The target was a SnoaL-like domain-containing protein, with this sequence: MSIEENIQIVKDFFAAIGSGDKQGVLALVAEDIEWIIPGEDWPLAGTHRGHAGLAKVLQKASDEVEMTYPEPPEFVAQGDRVLVVGVANGKIKATNRTFKDDWVFAITVRNGKLTNIREYIDTQALARASGRDASPYP

The starting design was a 67-residue minibinder: SWSERVIRPSEPMLRFMASVREEVEAEEAKDPSLSEREKRELLRELDRFLLPMAYVAAAIKAAEEEN

Structure prediction before any mutation:
């Protein structure tokens, strides 16, 4: 597979997520895929139960955070790896605090399918802005 | 301009992500070795995964619309 084909597969994966296309997502993902999320506490965490509770939590998160991106996400590829790289600027409406998140999704594509996703997000910047760290800046 | 554009997940994407979280929660409920605290911690980890995915997917879609 060419690096151009691998980039398109990753774009198709995010497009399926963005359109809520569950079957499209599953078709692009290996059955033994590894999903790696390093880091710690999420600032919008709490006890939410049942289907209605989960939907409200996800909708509430979208309503409580304003995200802008200084540049469109960048795709960089070599071999079977695709990196989706970017910076997000966010604002937590509840605290009026802002944060900057330098992020990367490191994705492995083999045989036309995603086999590994590792998310590198700045959970400390988000925690500081939400007030979990008690400090808005390092 | 692009740098000023507020990015938010679409309603269909939010419902899809909720359905994924629902399926994971149902599987955890079947595991008698997990305490209620452990279940809450696993859902918190799932949130760390789902929310960044939703925002990044929305940003990629918005970037493609600029073509």

None of these binders was made or tested, so every structure and binding effect here is a prediction.

The first mutant carried Glu11Arg, reversing a charge in the binder's first helix. The starting design could not be placed reliably on the target, so we had no contacts for Glu11. The change was predicted to weaken binding. The mutant's placement was just as uncertain, leaving no structural explanation.

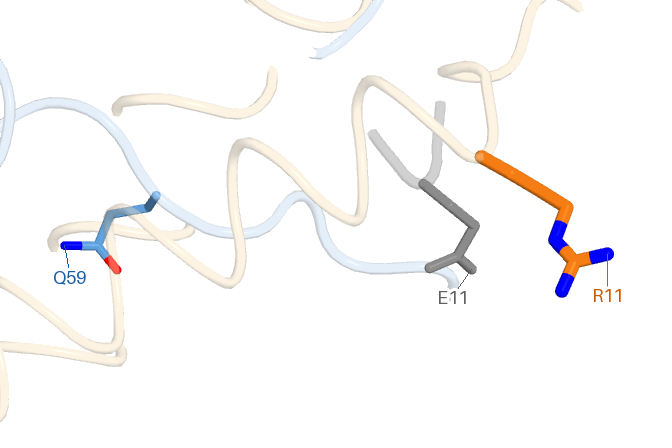
The binder's Glu11Arg is shown near target Gln59, with the old side chain in gray, the new one in orange and the target residue in blue. Dashes in these pictures mark polar contacts in a single prediction; only those that persist from model to model count as bonds in the text.

Again from the starting design, Leu14Ala shortened a hydrophobic side chain in the same helix, whose partners were likewise unknown. The predicted outcome was a loss of affinity. Alanine may have offered too little nonpolar surface, but there was no trustworthy pose in which to check that.

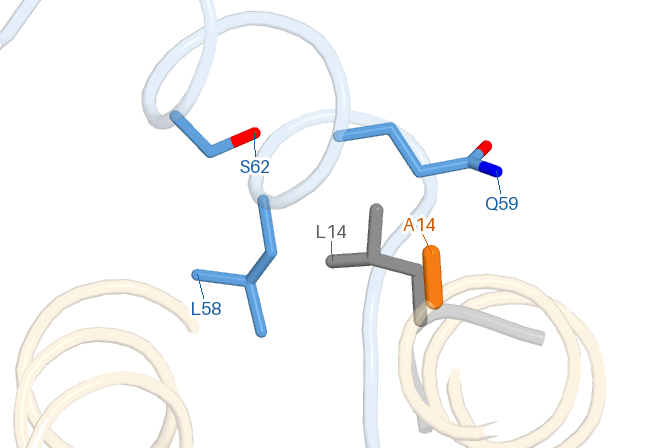
The binder's Leu14Ala is shown with target Leu58, Gln59 and Ser62.

Met17Leu/Arg21Glu altered two more first-helix residues with no assignable contacts. The computed verdict was reduced binding. This mutant also lacked a settled position, and the hydrophobic swap could not be separated from the charge reversal.

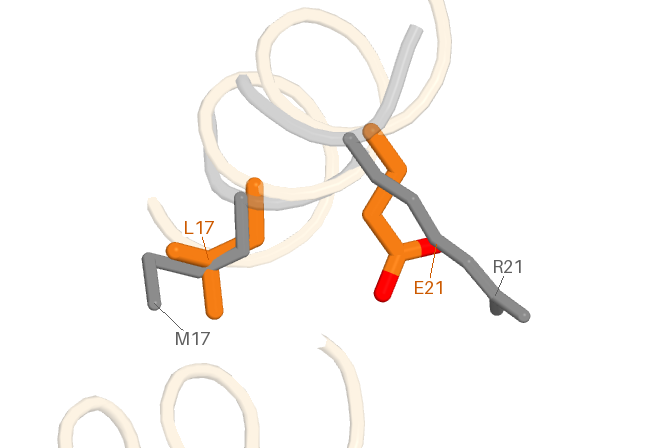
Met17Leu/Arg21Glu is shown with the old binder laid onto the new pose and no target residue close enough to draw.

Tyr55Leu/Ala63Phe took us to the second helix, removing one aromatic ring and adding another at positions whose partners were also undefined. With these changes, the target was expected to find the binder a looser partner. No dependable structure emerged to say why, and the starting design remained the best design so far.

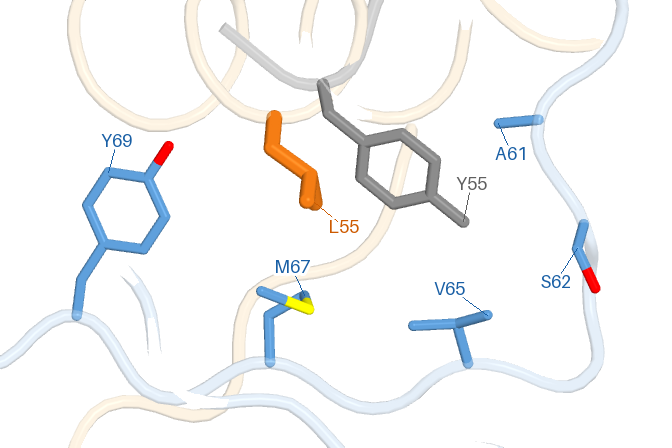
The binder's Tyr55Leu is shown with target Ala61, Ser62, Val65, Met67 and Tyr69.

Met13Ala/Val56Ile trimmed a side chain in the first helix and enlarged one in the second, again with no earlier contacts to go on. Modeling suggested that the binder gained affinity, and both changes were carried forward. There was now a credible pose, with binder Ala13 against target Gly18 and binder Ile56 among target Phe14, Tyr69, Trp103 and Phe105. A small residue facing glycine can let two helices approach closely, while a branched hydrocarbon suits an aromatic pocket. This mutant alone could not tell us which mattered.

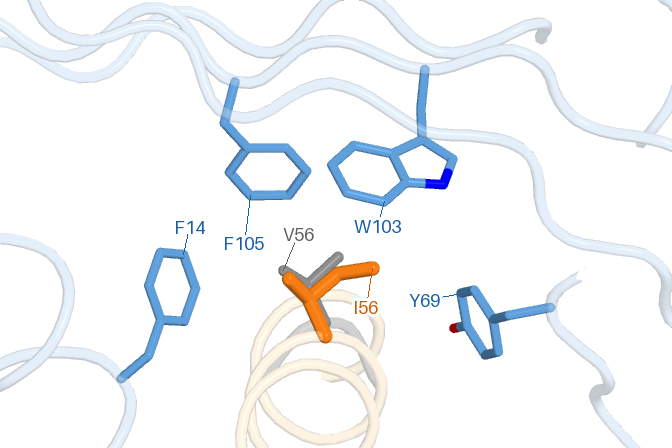
The binder's Val56Ile is shown with target Phe14, Tyr69, Trp103 and Phe105.

Ile56Phe then put a ring in place of the isoleucine that touched those aromatic residues. This weakened predicted binding relative to the best design so far. The binder no longer had a reliable placement, plausibly because a pocket already lined with large rings had no room for another.

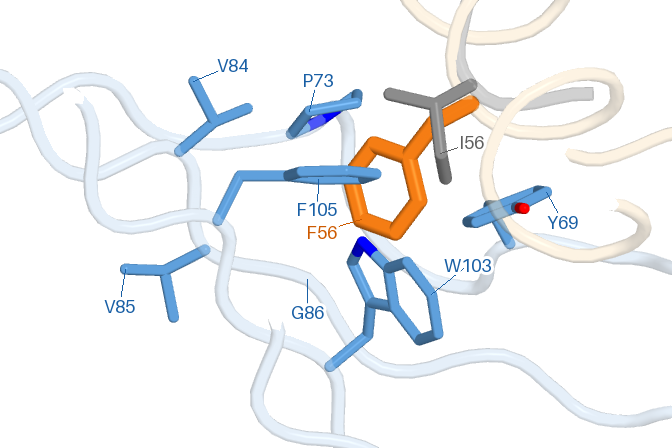
The binder's Ile56Phe is shown with target residues including Tyr69, Pro73, Val84, Trp103 and Phe105.

Next came Arg5Lys/Pro52His. Arg5, in the binder's N-terminal loop, had only grazed target Met67, Thr68 and Tyr69, and Pro52, in the second helix, had scarcely reached target Phe105. The predicted outcome was a large gain of affinity, and this became the best design so far.

Binder Lys5 formed a backbone-to-backbone hydrogen bond with target Tyr69, while His52 lay against target Trp103 and Phe105 and hydrogen-bonded to Glu119. The pose shifted too. Binder Glu4 gained packing and a hydrogen bond with target Thr68, and Trp2 traded a hydrogen bond to the target backbone at Glu71 for one at Pro70. Binder Ser3 left target Pro70, and Tyr55 lost its bond to the backbone of target Val65. Histidine's polar ring seemed well suited to a site mixing aromatics with a carboxylate, although the credit belonged to the pair of changes.

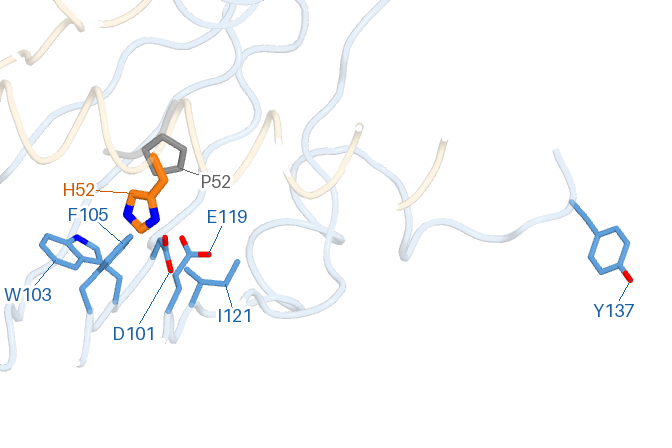
The binder's Pro52His is shown with target residues including Trp103, Phe105 and Glu119.

Glu4Asp/Ala13Ile shortened the glutamate that touched target Thr68 and Pro70 and enlarged the alanine resting on target Ile17 and Gly18. The computed verdict was greatly reduced binding, with no convincing pose left. Isoleucine may have pushed the helices apart, or aspartate may have fallen short of Thr68.

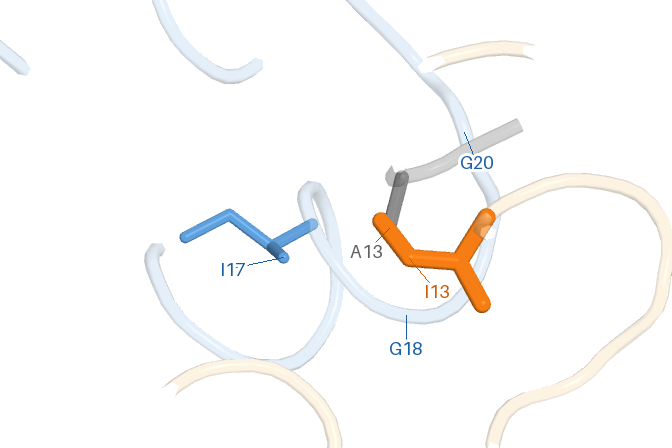
The binder's Ala13Ile is shown with target Ile17, Gly18 and Gly20.

Ala13Glu/Ser19Glu replaced that same alanine, along with a first-helix serine that only brushed target His51. The target was expected to find this mutant a far looser partner. Again the pose became uncertain. Burying a long, charged side chain against target Ile17 and Gly18 would probably be costly, though the second glutamate could also have contributed.

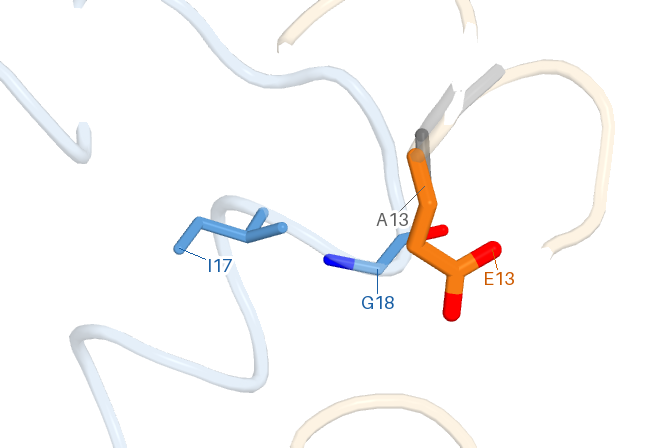
The binder's Ala13Glu is shown with target Ile17 and Gly18, with the mutant laid onto the earlier design's pose.

Trp2Val changed a loop residue that lay against target Tyr69, Glu71 and Pro72 and hydrogen-bonded to the backbone of Tyr69 and Pro70. Modeling suggested that the binder lost affinity. Valine made only glancing contact with target Pro70, and binder Glu4 lost its hold on Thr68 and Pro70. New packing by binder Met53, Tyr55 and Ala63 apparently could not make up for the broad indole ring.

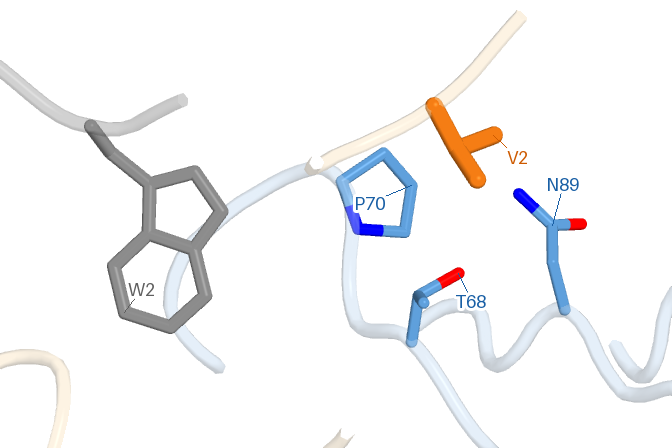
Trp2Val is shown with target Thr68, Pro70 and Asn89, with the old binder laid onto the new pose.

Trp2Lys/Ser10Gln replaced the same tryptophan together with a loop serine that hydrogen-bonded to the backbone of target Gly18. The pair was predicted to weaken binding. Lys2 found no lasting partner, and Gln10 merely skimmed Gly18. The backbone bond between binder Lys5 and target Tyr69 also went, as did packing of binder Val6 on Thr68 and Ala13 on Ile17. Both ends of the loop seemed to have loosened.

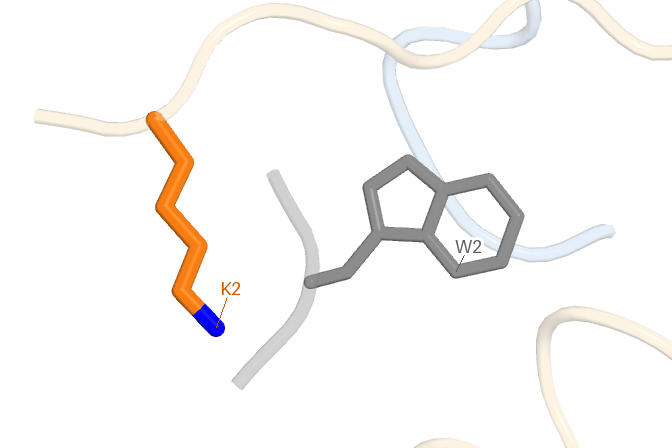
Trp2Lys is shown with the old binder laid onto the new pose and no target residue close enough to draw.

Met17Glu put a charge where the binder's methionine had rested on target Ile17. The predicted outcome was essentially no change in affinity, and the change was not kept. Glutamate lightly touched target Ile17 and Leu58, while binder Phe16 picked up target Gly20. The methionine contact therefore looked dispensable.

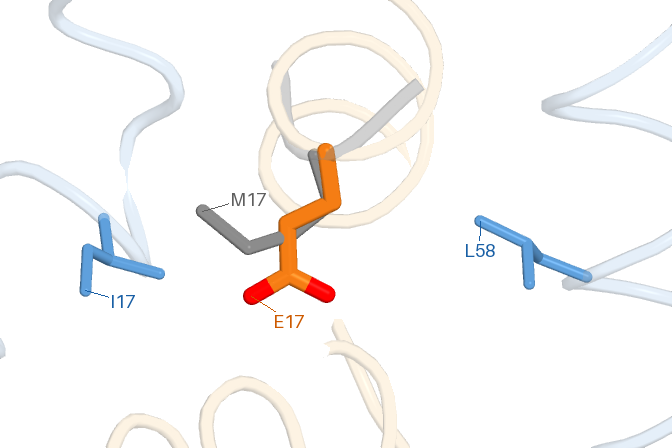
The binder's Met17Glu is shown with target Ile17 and Leu58.

Trp2Arg returned to the tryptophan lying along target residues Tyr69 to Pro72. The computed verdict was reduced binding. Arginine hardly reached Glu71 and Pro72, and although the second helix gained some packing, binder Lys5 and Val6 lost their contacts with target Tyr69 and Thr68. Together with valine and lysine, this suggested that tryptophan helped seat the neighboring loop residues.

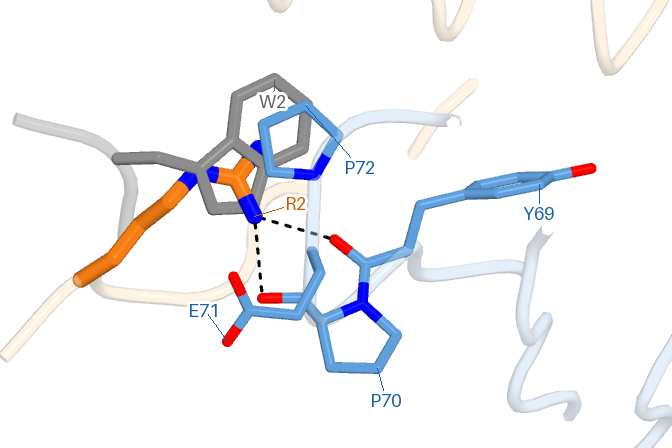
Trp2Arg is shown with target Tyr69, Pro70, Glu71 and Pro72, with the old binder laid onto the new pose.

Arg44Asp reversed a second-helix charge that sat near the similarly positive target Arg132. The target was expected to find the binder a much unchanged partner, so Arg44 stayed. Aspartate made no persistent contact, and target Trp35 exchanged binder Met53 for Leu46. The repulsion had perhaps been mild, and no salt bridge replaced it.

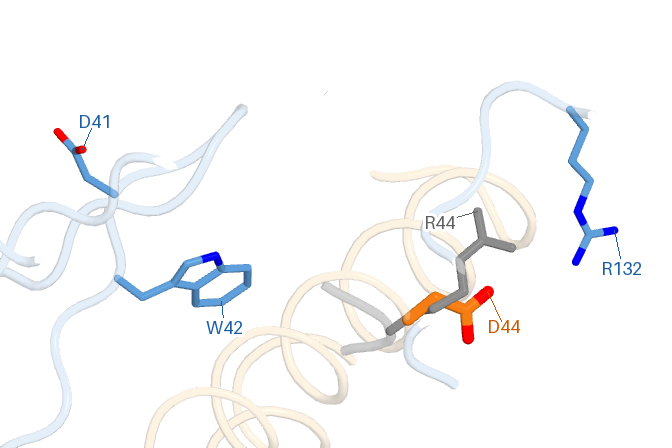
The binder's Arg44Asp is shown with target Asp41, Trp42 and Arg132.

Glu64Arg, near the end of that helix, replaced a glutamate in marginal contact with target Lys11. Modeling suggested that the binder roughly retained its affinity, and the best design so far stood. Arginine only grazed target Ala15, as one might expect at the rim of an interface.

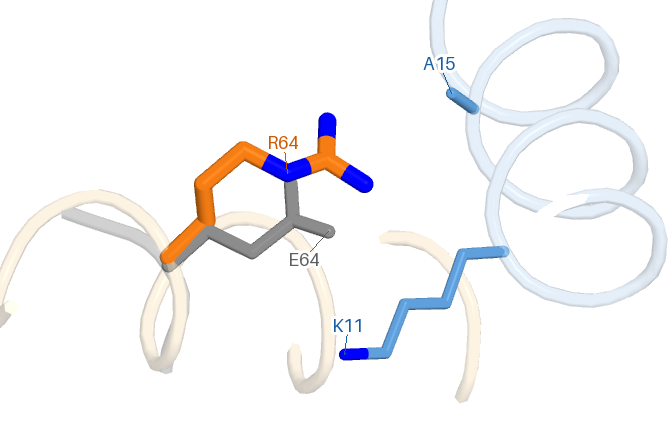
The binder's Glu64Arg is shown with target Lys11 and Ala15.

Ser19Gln/Phe49Met changed the serine beside target His51 and a second-helix phenylalanine nestled against target Trp35, Ile37, Phe105 and Glu119. The pair left predicted binding about as it was and was not carried forward. Met49 kept the same partners and Gln19 settled against His51, while binder Phe16 gained target Gly20 and binder Asp47 lost target Leu58. Flexible, hydrophobic methionine seemed able to stand in for the ring, although opposing effects could have canceled.

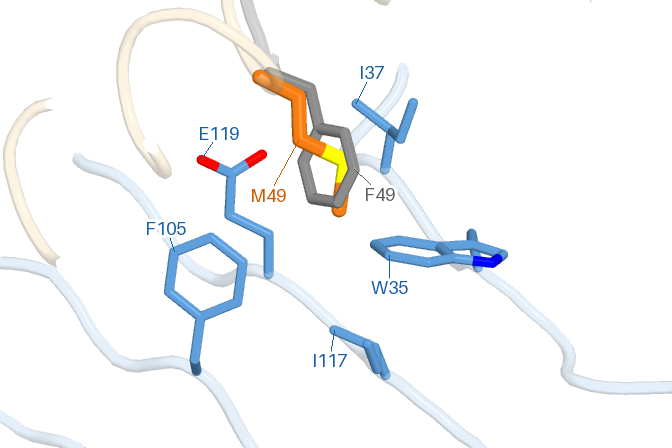
The binder's Phe49Met is shown with target Trp35, Ile37, Phe105, Ile117 and Glu119.

Ile56Val restored the starting residue where isoleucine now touched target Phe14, Trp103 and Phe105. The predicted outcome was a gain of affinity, making this the best design so far. Valine kept those partners. Binder His52 added packing against target Glu119 and Phe16 reached Gly20, while binder Met17 left target Ile17. The smaller side chain may have let the helix settle better, consistent with phenylalanine's poor showing. This also hinted that Met13Ala had driven the earlier joint gain, though the pose had since shifted.

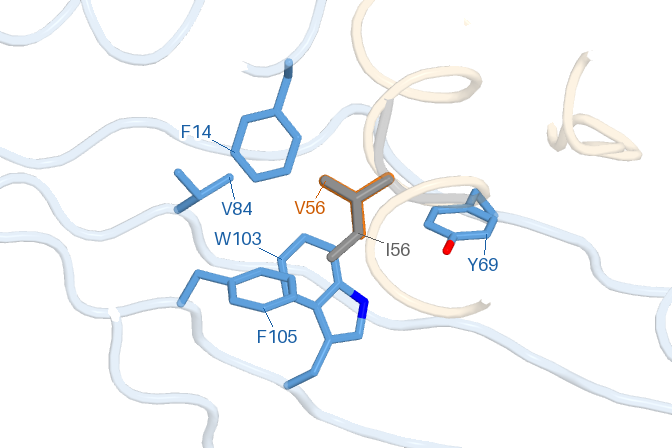
The binder's Ile56Val is shown with target Phe14, Tyr69, Val84, Trp103 and Phe105.

Tyr55Leu, now on its own, replaced a tyrosine that leaned on target Met67 and hydrogen-bonded to the backbone of Ser62. The computed verdict was reduced binding. Leucine still touched Met67 but made no such bond. Elsewhere, binder Val6 gained target Glu66 and Phe16 lost Gly20. Tyrosine's advantage probably lay in combining a packing surface with a hydroxyl group.

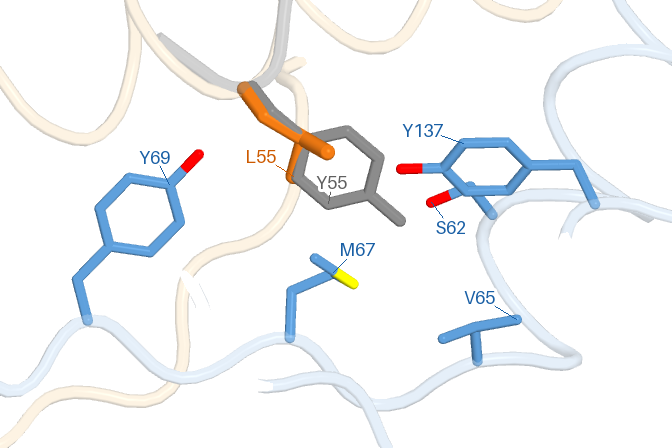
The binder's Tyr55Leu is shown with target Ser62, Val65, Met67, Tyr69 and Tyr137.

Ala13Gly/Leu43Met removed the methyl group facing target Ile17 and Gly18 and swapped a second-helix leucine that had no regular partner on the target. The target was expected to find this mutant a looser partner. Gly13 made only faint contacts, and Met43 remained unengaged. Binder Met17 and Met53 gained packing, but Phe49 lost target Phe105. Glycine may have cost both close fit and helix stability, though its effect was not isolated.

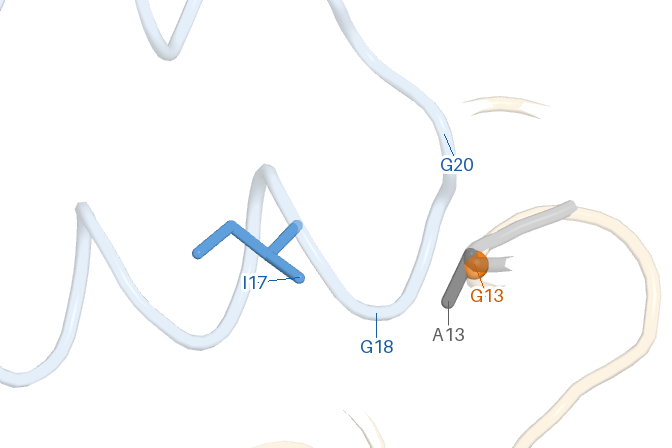
The binder's Ala13Gly is shown with target Ile17, Gly18 and Gly20.

The best design overall thus carried Arg5Lys/Met13Ala/Pro52His, with valine back at position 56. It had a confidently modeled interface and was predicted to bind far better than the starting design.

Its sequence was: SWSEKVIRPSEPALRFMASVREEVEAEEAKDPSLSEREKRELLRELDRFLLHMAYVAAAIKAAEEEN

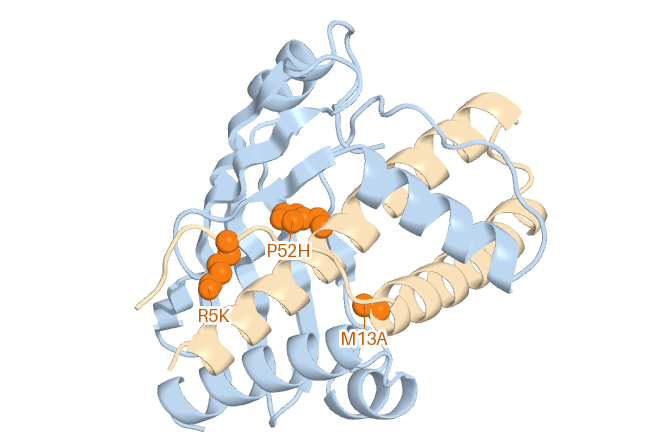
The whole final complex is shown with the target in pale blue, the binder in pale orange and the side chains that differ from the start as orange spheres.

So what did this target want from a binder? Along the binder's second helix, the predictions favored a hydrophobic residue at 49, histidine at 52 to meet target Trp103, Phe105 and Glu119, tyrosine at 55 to reach the backbone of target Ser62, and compact valine at 56 in the aromatic pocket. In the binder's loop, they favored tryptophan at 2, alongside hydrogen bonds from Glu4 to target Thr68 and from the backbones of Lys5 and Ile7 to target Tyr69 and Met67. In the first helix, they favored alanine at 13 against target Ile17 and Gly18. The evidence for positions 4, 5, 13, 49 and 52 came only from paired changes.

The predictions argued against replacing the binder's Trp2 or Tyr55, against phenylalanine at 56 and, less certainly, against bulk, charge or glycine at 13. Altering charge at binder positions 17, 44 and 64 made little difference, so the modeled affinity seemed to rest mainly on closely fitted side chains and well-placed hydrogen bonds.